# Reading a nanobody's interface with a KEOPS subunit

The target is a KEOPS complex subunit from Methanobrevibacter, or possibly one domain of it: MKIKGKIYLDYKNAESAKLVHDSLEIDNENYLQSELKENKIIYEINNEKLGTFLSTVDDLIASEIVVEKIIEHTDKEKVLYK

The starting binder is a nanobody of 117 residues: QVQLQESGGGLVQPGGSLRLSCAASGSVSTINLMGWYRQAPGKQRELVAAISSYGSTYYADSVKGRFTISRDNAKNTVYLQMNSLKPEDTAVYYCTAFSRKYITQYWGQGTQVTVSS

The site spans two largely helical stretches of the target, roughly E15 to N28 and D59 to E72, which mix acidic and hydrophobic side chains. Numbering is sequential along each chain, without an antibody scheme. All structures here are modeled, and every verdict on binding is a prediction drawn from them, not a measurement.

## CDR2 and its neighboring loops

Q: What does S52→K do in the binder's CDR2?

A: It scores far below the starting design, our running best. Serine lies against target D22, while the lysine variant has no reliable pose. Opposite charges attract, but there may be no room for so long a side chain.

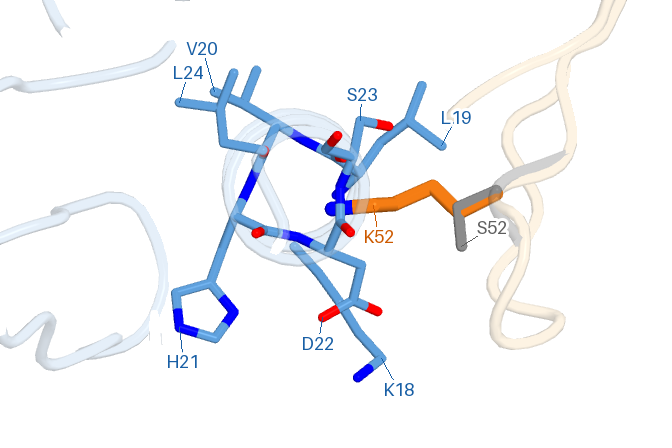
S52→K laid onto the earlier pose near target D22 and S23, with the old side chain gray, the new one orange and target residues blue. Throughout, dashed lines are the polar contacts of just the one model drawn; the text follows the consensus of the predictions, so the two can differ.

Q: How about S53→A, next door?

A: The prediction stays about level, and the swap is not kept. Serine's hydrogen bond to target E25 gives way to a faint touch, while binder N32 now packs against E25. That bond seems dispensable.

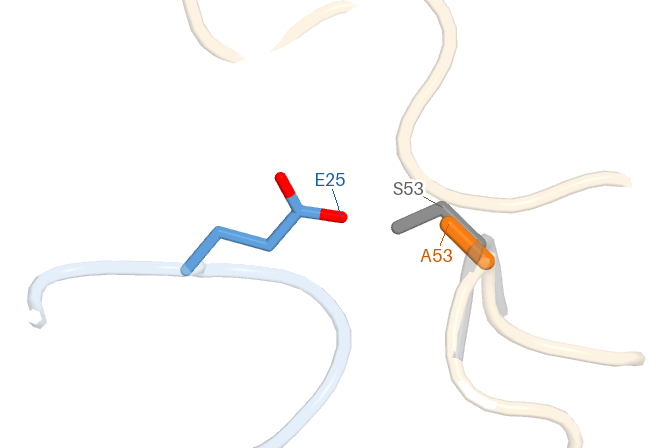
S53→A beside target E25.

Q: What if S52→A is paired with F98→L in CDR3?

A: The pair comes out behind in the prediction. Binder S52 meets target D22, and F98 covers target L24, S63, V66, V67 and I70. With both shortened, the placement is uncertain, and we cannot divide the blame.

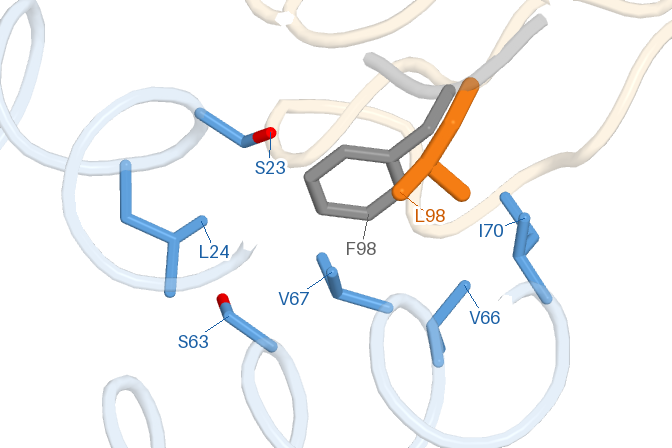
F98→L among target L24, S63, V66, V67 and I70.

Q: How do S56→Q in CDR2 and I103→R in CDR3 fare together?

A: They score far below the running best. Serine touches target K18 and hydrogen-bonds to D22, and isoleucine rests on target D59 and A62. Either longer replacement might crowd its site, but no dependable pose emerges to tell us.

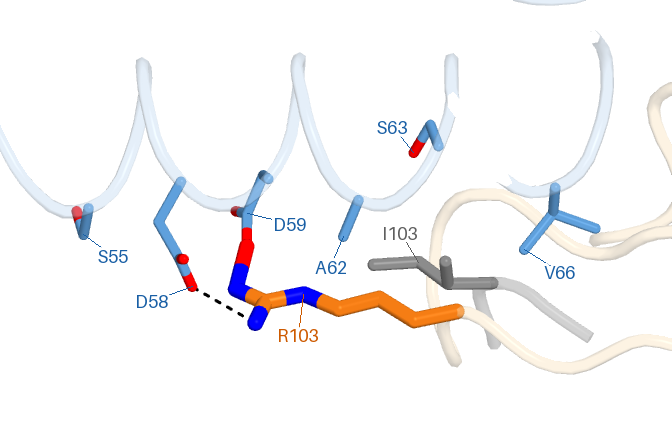
I103→R near target D59, A62 and S63.

Q: What comes of N32→F in CDR1?

A: This step falls behind in the prediction, and its pose is unresolved. Asparagine sits against target S23 and hydrogen-bonds to E25. A bulky ring that cannot make such a bond probably suits this polar spot poorly.

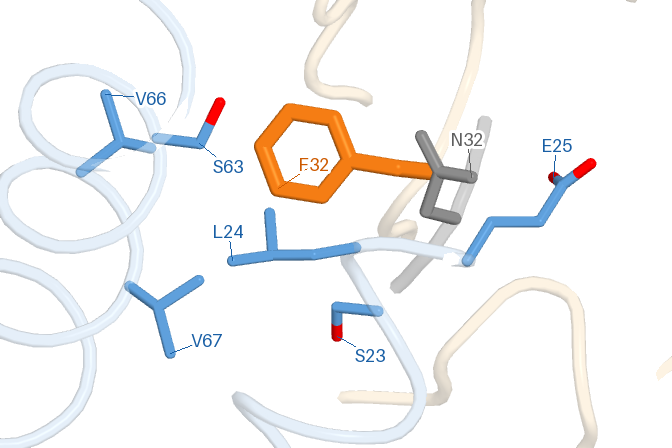
N32→F near target S23, L24 and E25.

Q: Does Y54→F in CDR2 change anything?

A: It scores about even, so tyrosine stays. Both rings pack against target D22 and E25, suggesting that the hydroxyl adds little.

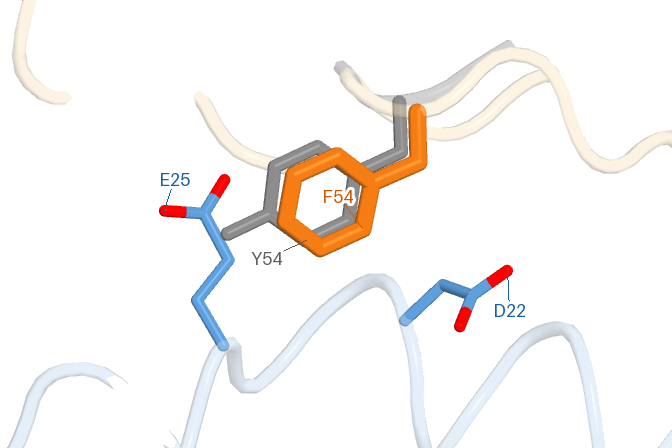
Y54→F beside target D22 and E25.

Q: What about T30→S in CDR1 with K101→R in CDR3?

A: The prediction hardly moves, and neither swap is kept. Both are conservative, and neither position holds a lasting contact with the target before or after.

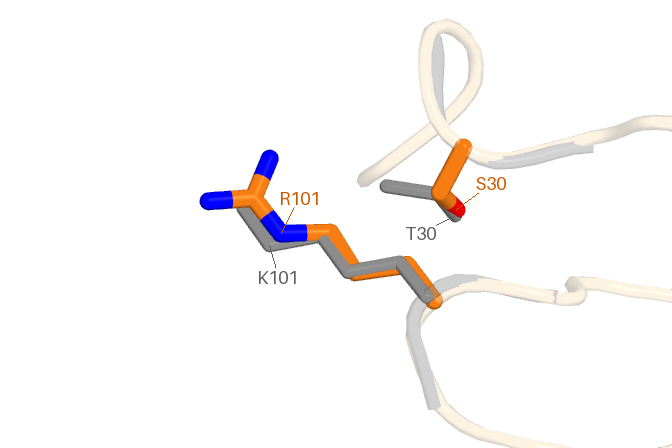
T30→S and K101→R, with no target residue close enough to draw.

Q: Back in CDR2, how does S52→R do?

A: It lands far below the running best. Serine's fit against target D22 is replaced by no trustworthy pose. Lysine and arginine now agree, which suggests that space here matters more than complementary charge.

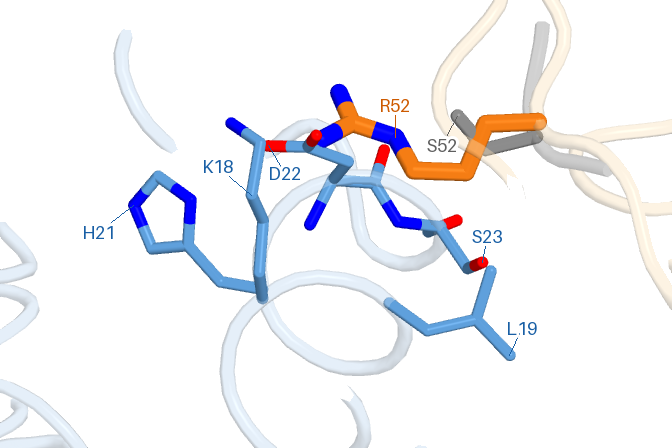
S52→R laid onto the earlier pose near target L19, D22 and S23.

## The surface around target L19

Q: What happens with Y54→L and Y58→I, both in CDR2?

A: They come out far ahead in the prediction and become the running best. Leucine keeps target D22 but lets go of E25. Isoleucine keeps target E15 and L19 and adds S16, while the backbone of binder Y59 loses its hydrogen bond to E15. Compact aliphatic side chains may settle against this helix more easily than rings, though neither swap can claim the gain alone.

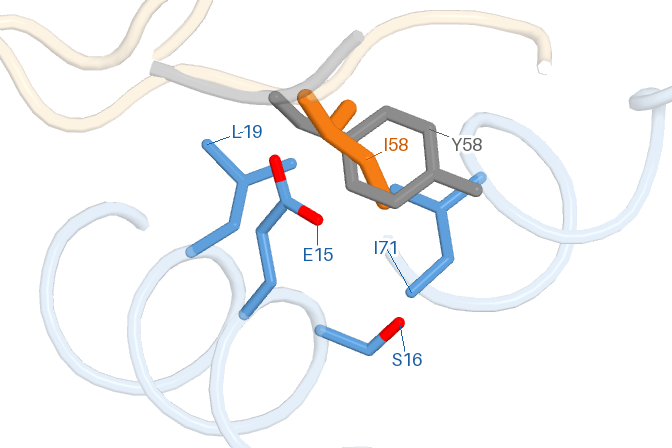
Y58→I with target E15, S16, L19 and I71.

Q: How does L33→K in CDR1 fare alongside S53→G?

A: The variant scores far below the new running best and cannot be placed with confidence. Binder L33 lies on target L19, S23 and I70, and S53 hydrogen-bonds to target E25. Burying a charge in a greasy patch could be costly, and glycine could loosen CDR2, but the two effects are not separated.

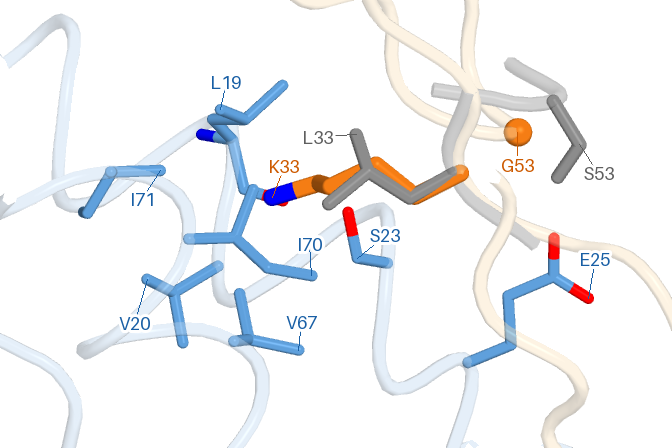
L33→K and S53→G laid onto the earlier pose near target L19, S23, E25 and I70.

Q: And S56→L with F98→Y?

A: This pair finishes far behind in the prediction, with no settled pose. Leucine cannot make serine's hydrogen bond to target D22, and tyrosine brings a hydroxyl toward target V66, V67 and I70. Either could be responsible.

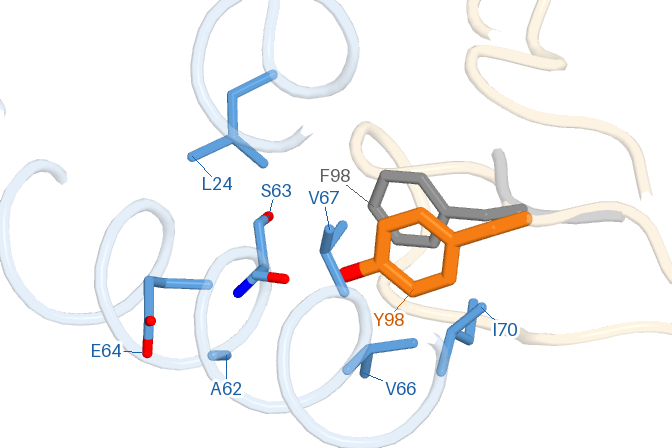
F98→Y laid onto the earlier pose near target L24, S63, V66, V67 and I70.

Q: What does A50→V do at the start of CDR2?

A: It scores above the running best and is carried forward. Alanine only grazes target L19, whereas valine packs against it, plausibly filling a hydrophobic gap.

Contacts shift elsewhere too. Binder T30 reaches target I26, and N32 hydrogen-bonds to target D27 and the S23 backbone. Binder N32 and L33 stop packing on S23, and Y37 loses its bond to the target's K69 backbone.

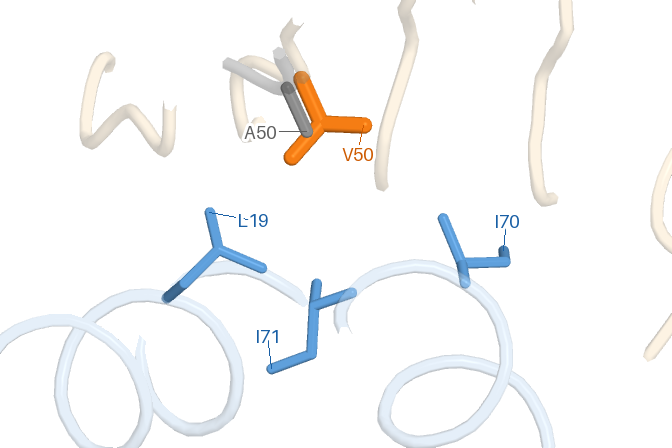
A50→V with target L19, I70 and I71.

## CDR3 and CDR2 across the two target stretches

Q: What follows from V50→I together with F98→L?

A: The design drops far behind in the prediction. Isoleucine reaches target I70 and I71 as well as L19, and binder L33 regains target S23. Leucine keeps target V66, V67 and I70 but loses S63. Overfilling at 50 or underfilling at 98 could explain it; added contacts do not guarantee a better fit.

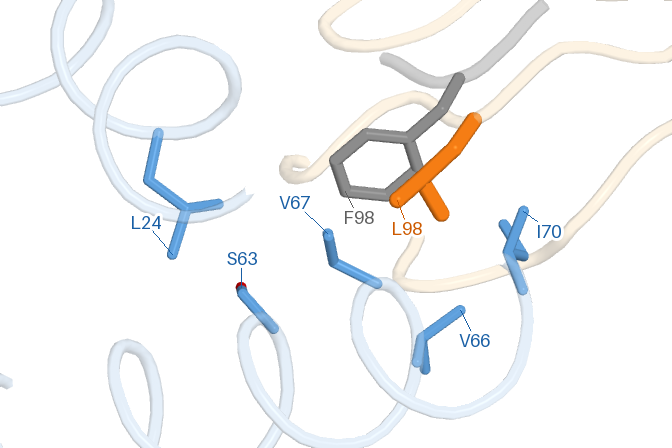
F98→L with target L24, S63, V66, V67 and I70.

Q: Does I103→L in CDR3 matter?

A: It roughly ties with the running best and is set aside. Leucine keeps target A62 and adds V66, yet the extra contact brings no clear predicted benefit.

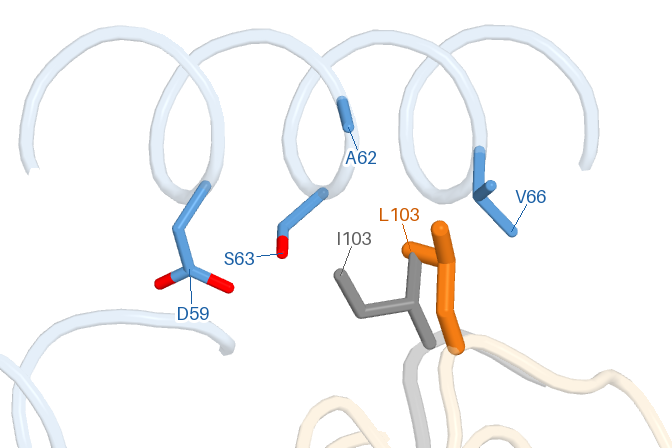
I103→L near target A62 and V66.

Q: How does I58→D in CDR2 turn out?

A: It scores below the running best. In the current pose, isoleucine packs on target E15, L19 and I71, and aspartate trades all that for a hydrogen bond to target H73. Binder T30 and N32 also lose the contacts that arrived with V50, though a few older ones return. Lost hydrophobic cover is a likely cause, perhaps with repulsion from E15.

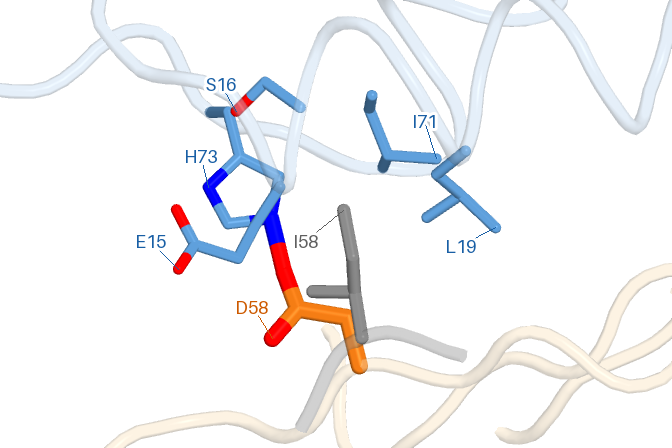
I58→D among target E15, L19, I71 and H73.

Q: What about L54→H with I58→Q?

A: They come out far behind in the prediction. Histidine touches target D22 and E25. Glutamine keeps target L19 and hydrogen-bonds to S16 and the I71 backbone, but no longer packs on E15 or I71. The same T30 and N32 contacts disappear, while binder I103 gains target D59 and S63. Polar bonds may be poor compensation for hydrophobic packing at 58, although histidine could share the blame.

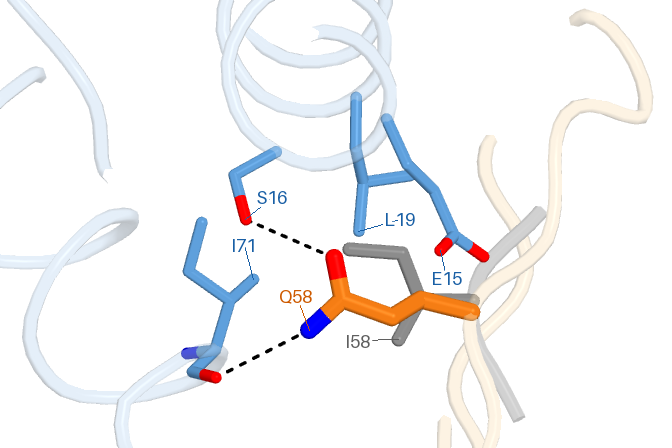
I58→Q with target E15, S16, L19 and I71.

Q: What does S53→V do in CDR2?

A: It comes out ahead in the prediction and takes over as the running best. Serine by now only brushes target D22 and I26. Valine brushes those and S23, while binder T30 loses I26. These contacts do not explain the gain.

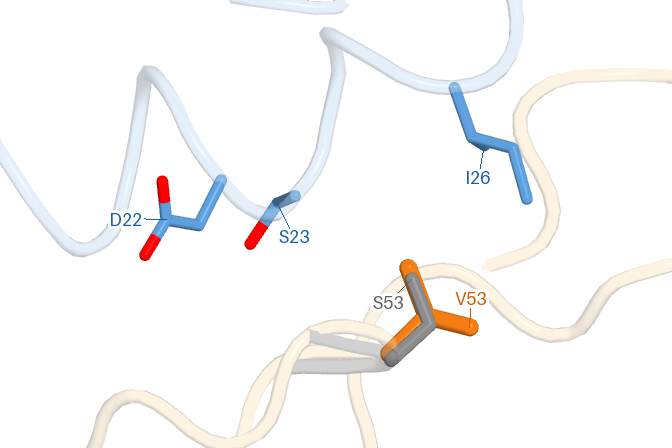
S53→V near target D22, S23 and I26.

Q: What is the effect of F98→V in CDR3?

A: It scores below the running best. Valine keeps target V66 and I70 but loses S63 and V67. Binder L47 also stops packing on target I71, and R100 on target L24. This swap stands alone, and it suggests that the patch needs the ring's breadth.

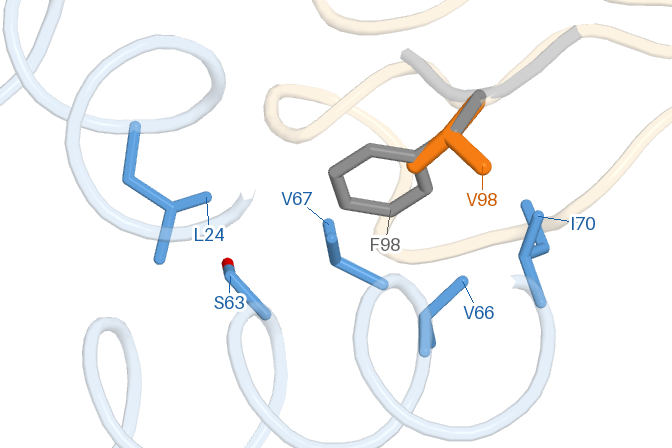
F98→V with target S63, V66, V67 and I70.

## The whole interface

The best design overall carries A50→V, S53→V, Y54→L and Y58→I. It scores far above the start, with a confidently predicted interface.

Its sequence is: QVQLQESGGGLVQPGGSLRLSCAASGSVSTINLMGWYRQAPGKQRELVAVISVLGSTIYADSVKGRFTISRDNAKNTVYLQMNSLKPEDTAVYYCTAFSRKYITQYWGQGTQVTVSS

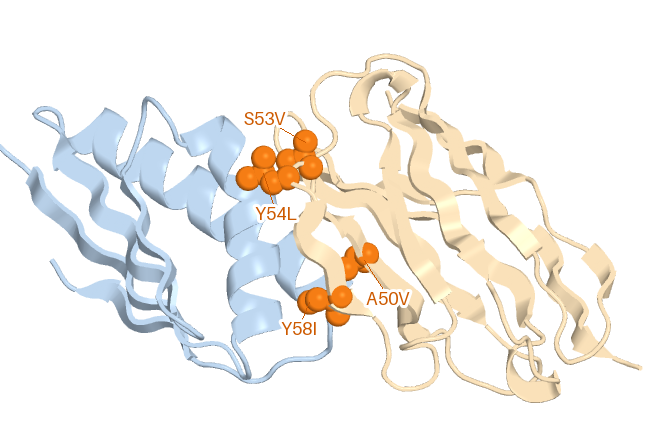
The final complex, with the target pale blue, the binder pale orange and side chains that differ from the start as orange spheres.

The predictions favor closely fitted hydrophobic cover for target L19, V66, V67, I70 and I71. Binder L33, V50 and I58 surround L19, F98 spans V66, V67 and I70, and framework L47 meets I71. In CDR2, leucine at 54 does well alongside I58, and valine is favored at 53 despite its light contact. Position 103 accepts isoleucine or leucine.

Around that core, the models favor keeping the polar partners: small S52 and S56 at target D22, and N32 at target D27 and the S23 backbone. Two more go untested by any swap. Binder Y37 bonds to the target's I70 backbone, and R100 forms a salt bridge with target D59 and hydrogen bonds to N28, S63 and the L24 backbone.

The predictions argue against long basic side chains at 52, phenylalanine at 32, aspartate at 58 and shrinking F98 to valine. More tentatively, since these swaps come only in pairs, they discourage a charge at 33 or 103, larger residues at 56, and going beyond valine at 50.